# A nanobody against a Stentor glutaredoxin domain

How does a binder grip a surface that is both oily and acidic? On this glutaredoxin domain-containing protein from Stentor coeruleus, a helix displays Pro21, Leu22 and Ile25, while Asp24, Glu32 and Glu70 lie nearby. A nanobody must cover the nonpolar side chains without depriving the carboxylates of water or hydrogen-bond partners.

Target sequence: MGCQYSGYNNNDEIQTNISEPLIDIIKCQFEEYKVLVYSKSDCEDSQKVKQIFRQNDITFEYFEVDNMNEGPQLLVILQKITSRKNPPFVFIKGKFYGSSKEVKNGFASGELSKALLN

Starting nanobody: EVQLVESGGGLVQAGGSLRLSCAASGSLSGVNIMGWYRQAPGKQRVVVASIFSNGAPLYSNSVKGRFTISRDNAKNTVYLQMNSLKPEDTAVYYCWLWKLGSGDYWGQGTQVTVSS

In silico complex, binder last:
């Protein structure tokens, strides 16, 4: 199954300021990695998420939106998809899991381990 | 305004290779992403590969390991090297460019047909 954004009928009026093809590409990224973090390089919450993953030997990939030329548009898309304003944006198996709070709480409760196993 | 011209499509036997090129012209200053979409008969247009301005590539799972995207920023040209072609790769391939502040631009498409 290739990466594609489907299922939602986002009419043109809803998408006038946001590129639908660019959204498709970002959704492809979600599926490429088991754990993906969109982070900001000088963001404490972003670093806490990465540290939790590293200390627990969880393989992950990350993109630092503040170090990407496309970062501003990428951030707008991530905010729309997740309904969150700020990095980090954590995706597990192609599904938005949460930010630093959800990762910390999910690690403490064991819910994060269950999300990774499926 | 940006114009995109694809080339390199054609008929090839399964297992063969093709290289697509897409030259961009017009108002290209600033940040852009280039890539390739394809549309098989009766199907939706879907992403094949993209390449960010810094050269970072992204591939759909169906082509990963077989296709390579690259760009020459001096020529504003994106390439798609397609190896180990399968009949399932048969489609019209569209060059795509996204420009910060302007939005999406599409080429006219080039047919790729892979015979068994």
């Amino acid at each position: 199954m290739g990466c594609q954004y489907s299922g939602y009928n986002n009419n043109d009026e809803i998408q006038t300021n946001i590129s639908e093809p660019l959204i498709d590409i970002i959704k492809c990224q979600f599926e490429e990695y088991k754990v993906l973090v969109y982070s900001k390089s000088d963001c404490e919450d972003s670093q806490k998420v990465k540290q939790i993953f590293r200390q627990n030997d969880i393989t992950f990939e990350y993109f630092e939106v503040d170090n990407m030329n496309e970062g501003p548009q990428l951030l707008v898309i991530l905010q729309k998809i997740t309904s969150r304003k700020n990095p980090p944006f954590v995706f597990i198996k192609g599904k938005f899991y949460g930010s630093s709070k959800e990762v910390k709480n999910g690690f403490a409760s064991g819910e994060l381990s269950k999300a990774l196993l499926n | 305004e940006v114009q995109l011209v694809e080339s390199g499509g054609g008929l090839v036997q399964a297992g063969g290779s093709l290289r697509l090129s897409c030259a961009a012209s017009g108002s290209l200053s600033g940040v852009n992403i280039m890539g390739w979409y394809r549309q098989a008969p009766g199907k939706q247009r879907v992403v094949v590969a993209s390449i960010f301005s810094n050269g970072a590539p992204l591939y759909s799972n169906s082509v990963k390991g077989r296709f390579t995207i690259s760009r020459d920023n001096a020529k504003n040209t994106v390439y798609l090297q397609m190896n180990s072609l399968k009949p399932e790769d048969t489609a019209v391939y569209y060059c795509w460019l996204w420009k910060l502040g302007s939005g999406d631009y599409w080429g006219q498409g080039t047919q790729v047909t892979v015979s068994s």

All structures and outcomes here come from a structural model, so they are plausible predictions that no experiment has checked. Numbering runs sequentially along each chain, without an antibody scheme. Each round mutates the incumbent, the best nanobody so far.

## CDR2 and CDR1, from the helix to Glu70

Binder Leu58, in CDR2, rests against the target's Ile25 and Gln29. What does its isomer do, in Leu58Ile?

Result: Predicted affinity is higher, and the mutant becomes the incumbent. Ile58 meets the target's Cys28 and Gln29, while binder Val47 gains contact with Asp24 and Cys28. Branching closer to the backbone may fit this helix better.

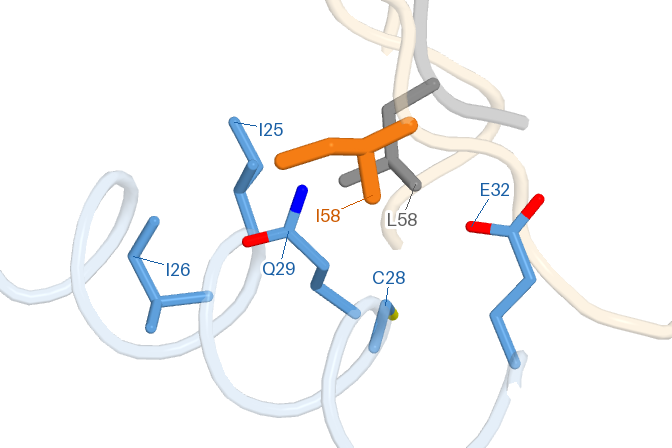
Leu58Ile near target Ile25, Cys28 and Gln29, with the old side chain gray, the new one orange and target residues blue. Dashes in these pictures mark polar contacts in a single prediction; the text counts only contacts that most of the models share.

In CDR1, Val31 touches the target's Asn69 and Glu70. How does Val31Gln fare beside these polar neighbors?

Result: Predicted affinity is lower. Gln31 hydrogen-bonds to the backbone of target Asn69 but leaves Glu70, and binder Val47 loses its new contacts. The added bond apparently does not repay the lost packing.

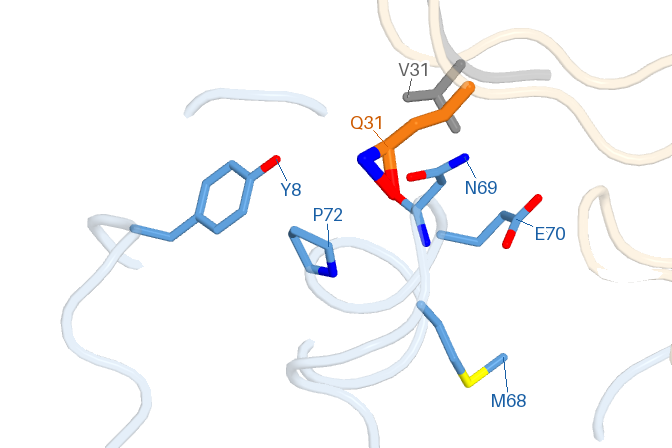
Val31Gln beside target Asn69 and Glu70.

CDR2's Phe52 lies against the target's Met68 and Glu70. What follows from Phe52Ser?

Result: The mutant has lower predicted affinity. Ser52 makes no lasting contact, and neighboring Ser53 loses its hydrogen bonds to target Glu70. Serine probably offers too little nonpolar surface to hold Met68.

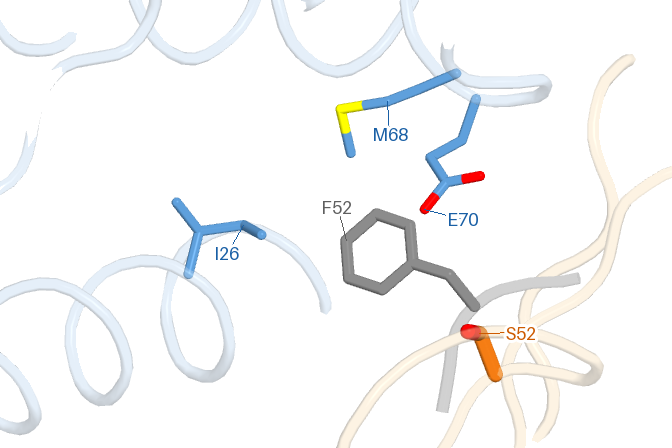
Phe52Ser with target Met68 and Glu70.

Asn32, in CDR1, only grazes the target's Glu70. What happens when Asn32Lys brings in a positive charge?

Result: Predicted affinity is far lower, and the model cannot place the nanobody reliably. The contacts do not explain why, but a nearby acid evidently does not guarantee a salt bridge.

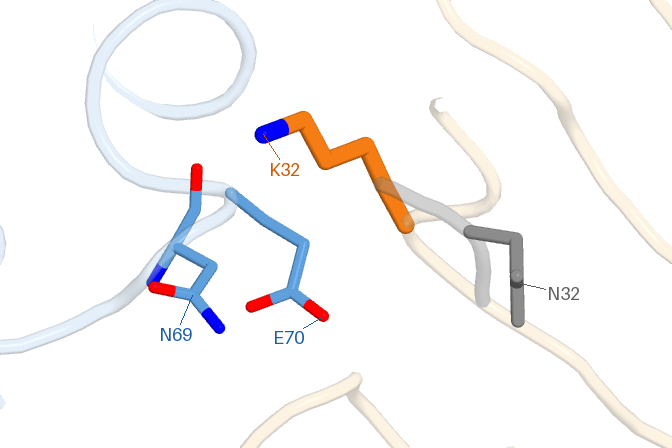
Asn32Lys, overlaid on the earlier pose, near target Asn69 and Glu70.

What about Phe52Gly, which removes the whole side chain facing the target's Met68 and Glu70?

Result: Predicted affinity ends up far lower, with no dependable docking. Glycine offers even less to Met68 than serine and may also loosen CDR2.

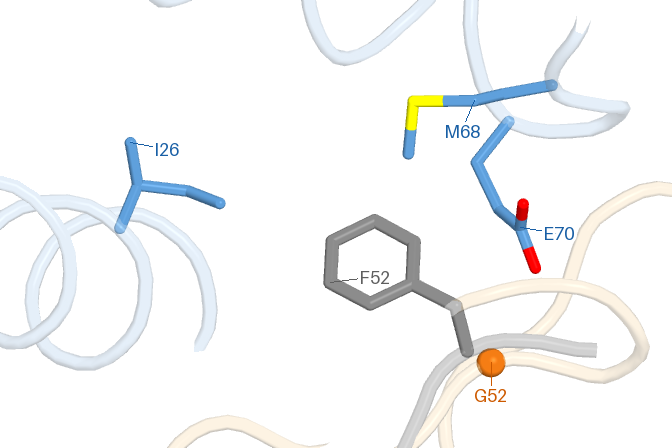
Phe52Gly, overlaid on the earlier pose, with target Met68 and Glu70.

CDR1's Ile33 presses against the target's Glu70. What does trimming it to a methyl group, Ile33Ala, do?

Result: Predicted affinity is far higher, giving a new incumbent. Ala33 scarcely reaches Glu70. Binder Val31 trades its packing for a backbone hydrogen bond to target Asn69, Ser53 bonds to Asn69's backbone, and Phe52 reaches Ile25. Isoleucine's bulk probably kept the loops from settling.

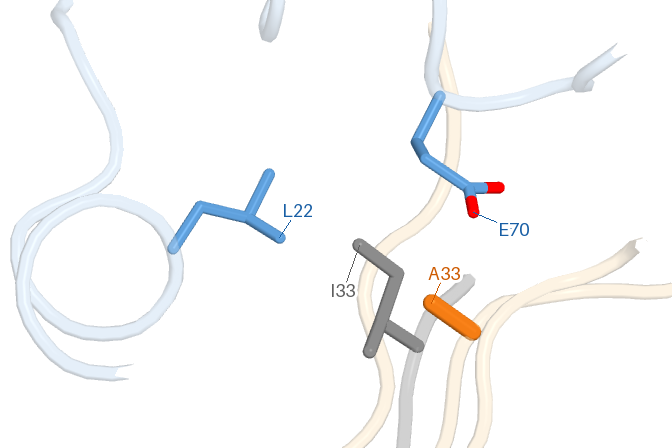
Ile33Ala with target Leu22 and Glu70.

## CDR3 and CDR2 around the nonpolar patch

Trp98, in CDR3, spans the target's Leu22, Glu70 and Gln73. How does Trp98Lys suit this mixed surface?

Result: Here predicted affinity is far lower, and the binding arrangement becomes uncertain. A slender, charged chain presumably cannot replace the broad ring over Leu22.

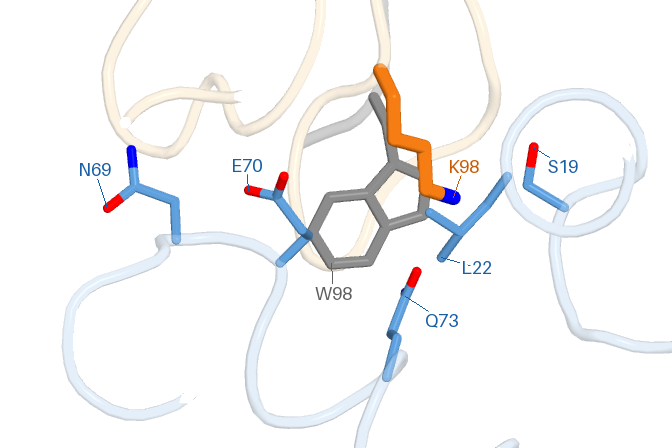
Trp98Lys with target Leu22, Glu70 and Gln73.

Binder Phe52 now touches the target's Ile25, Met68 and Glu70, while CDR3's Leu100 touches Pro72. What do Phe52Thr and Leu100Tyr do together?

Result: With higher predicted affinity, the pair is carried forward. Thr52 keeps only Met68, Tyr100 stays against Pro72, and binder Ala33 closes on Glu70. Threonine has a methyl group that serine lacks, and aromatic rings often stack well on proline, but neither mutation can be credited alone.

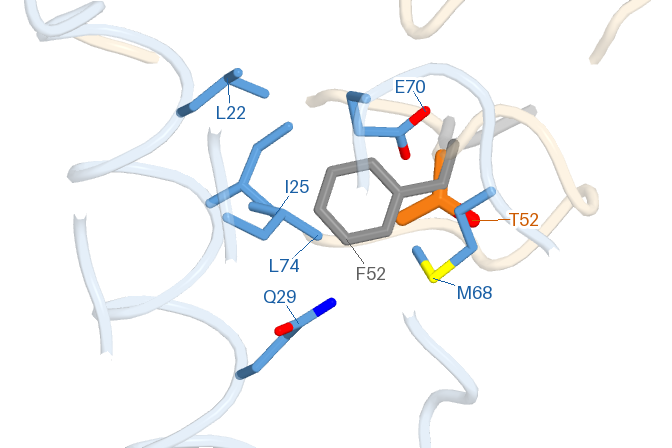
Phe52Thr near target Ile25, Met68 and Glu70.

Thr52 contacts the target's Met68, and CDR3's Trp96 covers Pro21, Leu22 and Ile25. What comes of combining Thr52Ser with Trp96Tyr?

Result: Predicted affinity is far lower, and no trustworthy complex emerges. Both mutations shrink nonpolar surfaces, so either or both could be responsible.

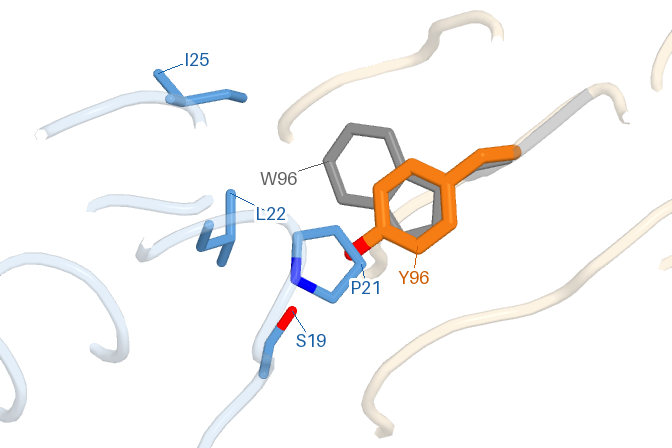
Trp96Tyr, overlaid on the earlier pose, with target Pro21, Leu22 and Ile25.

## The polar edges

CDR2's Ser53 hydrogen-bonds to the backbone of the target's Asn69 and, through both side chain and backbone, to Glu70. What is the effect of Ser53Gly?

Result: The model predicts far lower affinity. Gly53 retains only the backbone bond to Glu70, and binder Ala56 leaves target Phe63. The hydroxyl likely anchors this edge.

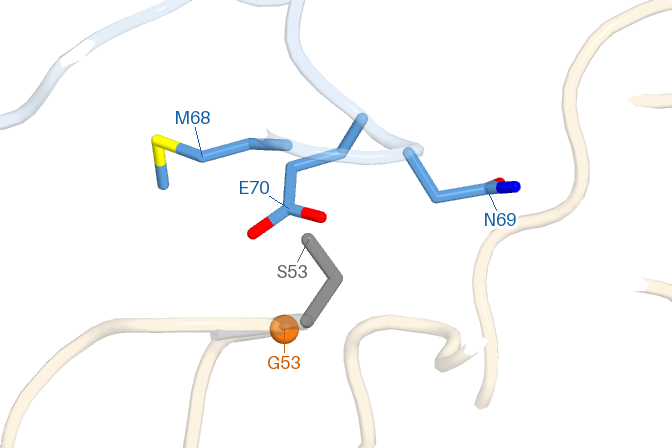
Ser53Gly beside target Asn69 and Glu70.

Next door, Asn54 just brushes the target's Met68. Does the nearly identical shape offered by Asn54Asp make a difference?

Result: Predicted affinity is far lower, without a convincing placement. The slight original contact explains little, though the new negative charge may be repelled by this acidic site.

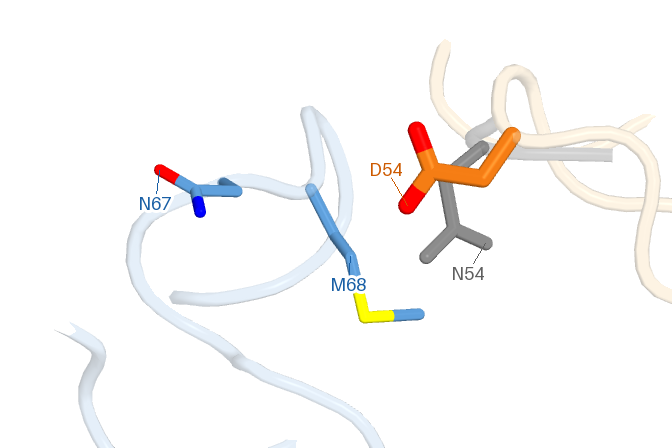
Asn54Asp, overlaid on the earlier pose, near target Asn67 and Met68.

CDR3's Asp104 hydrogen-bonds to the target's Ser19 and sits against Pro21. What about the reverse exchange, Asp104Asn?

Result: This also gives far lower predicted affinity. Asn104 keeps Pro21 but loses Ser19, and the nanobody shifts, breaking its contacts from Ser29, Ala33 and Thr52 to the target's Asn69, Glu70 and Met68. The carboxylate, a stronger acceptor than an amide, may fix the overall orientation.

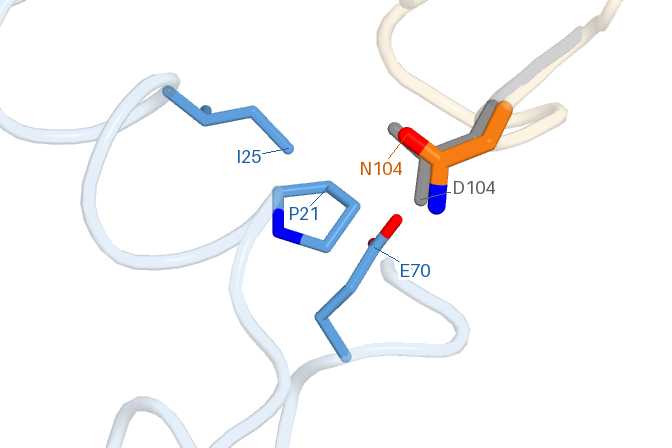
Asp104Asn, with the old binder overlaid on the new pose, and target Pro21, Ile25 and Glu70.

## The helix face and the flanking loops

Binder Ile58 lies against the target's Cys28 and Gln29. What does removing one carbon, Ile58Val, change?

Result: Predicted affinity is about the same, so the incumbent stays. Val58 keeps the same partners, suggesting that the shared branch matters more than the extra carbon.

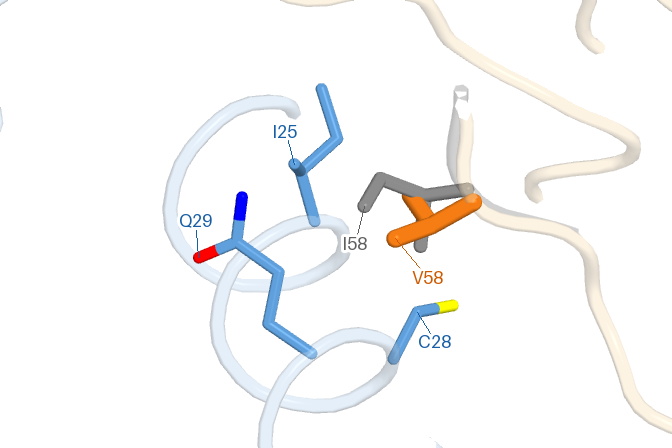
Ile58Val with target Ile25, Cys28 and Gln29.

In CDR1, Gly30 has no stable target contact and Ala33 touches the target's Glu70. How do Gly30Tyr and Ala33Met fare together?

Result: Predicted affinity is far lower, and the docking is unresolved. Methionine may restore crowding at position 33, but replacing the flexible glycine could also distort the loop.

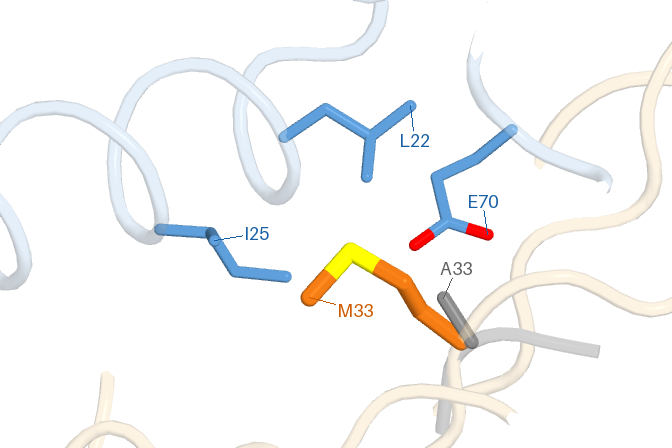
Ala33Met, overlaid on the earlier pose, near target Leu22, Ile25 and Glu70.

What if Ile58Gln presents an amide to the target's Cys28 and Gln29, where isoleucine now rests?

Result: Far lower affinity is predicted, with no reliable fit. Compared with leucine, isoleucine and valine, glutamine is probably too polar and flexible for this spot.

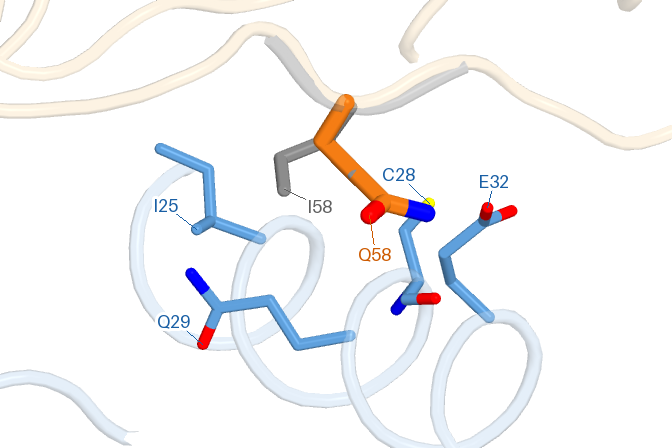
Ile58Gln, overlaid on the earlier pose, with target Cys28 and Gln29.

CDR3's Gly101 makes no persistent contact with the target. What does stiffening it with Gly101Pro do?

Result: Predicted affinity is essentially unchanged, and the incumbent remains. Pro101 also finds no steady partner, which likely explains the tolerance.

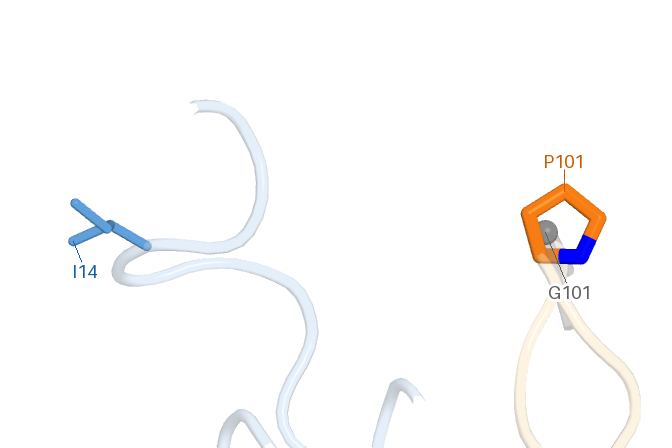
Gly101Pro with target Ile14.

Binder Trp98 still covers the target's Leu22, Glu70 and Gln73. What does Trp98Gly do?

Result: Predicted affinity is far lower. Gly98 holds none of these partners. Binder Asn32 gains contact with target Asn69 and Glu70, but Ser29 loses its bond to Asn69 and Ala33 leaves Glu70. As with lysine, the missing ring seems the likeliest cause.

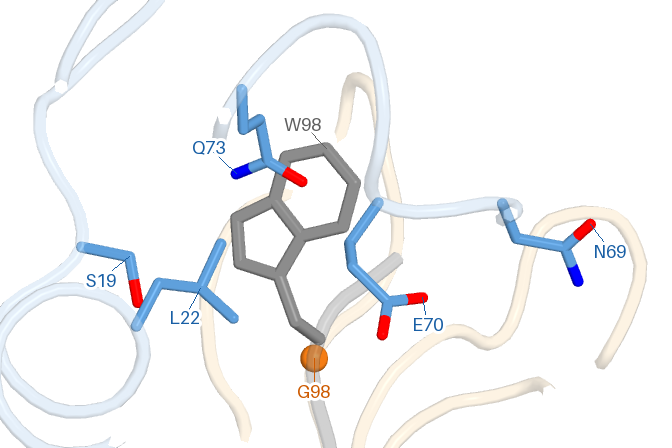
Trp98Gly with target Leu22, Glu70 and Gln73.

## The whole interface

The best design carries Ile33Ala, Phe52Thr, Leu58Ile and Leu100Tyr. Its interface is modelled with confidence, and its predicted affinity is far higher than the starting nanobody's.

Final nanobody: EVQLVESGGGLVQAGGSLRLSCAASGSLSGVNAMGWYRQAPGKQRVVVASITSNGAPIYSNSVKGRFTISRDNAKNTVYLQMNSLKPEDTAVYYCWLWKYGSGDYWGQGTQVTVSS

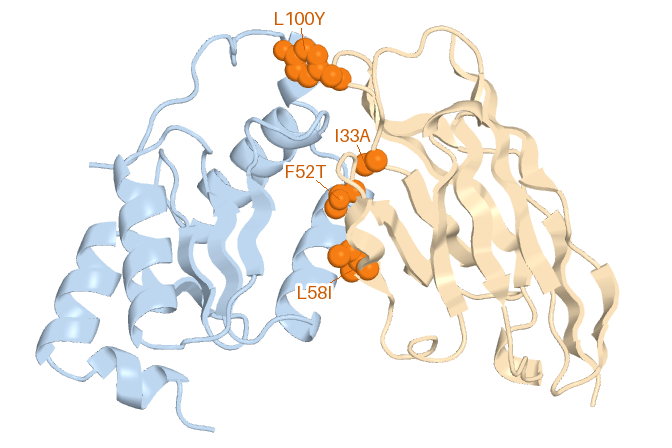
The final complex, with the target pale blue, the binder pale orange and side chains that differ from the start as orange spheres.

What does this target want? The predictions favor broad aromatic cover over its Pro21, Leu22 and Ile25, supplied by binder Trp96 and Trp98, with untested support from framework Tyr37 and Trp106. They favor a branched, nonpolar isoleucine or valine at binder position 58, facing the target's Cys28 and Gln29, and a small alanine at 33, beside Glu70. Thr52 against target Met68 and Tyr100 against Pro72 are favored as a pair.

At the edges, the predictions favor keeping the binder's Ser53 hydroxyl for target Asn69 and Glu70, and its Asp104 carboxylate for Ser19. They argue against serine or glycine at binder position 52, glutamine at 31 or 58, new charges at 32 or 54, extra bulk at 33, and giving up the ring at 98.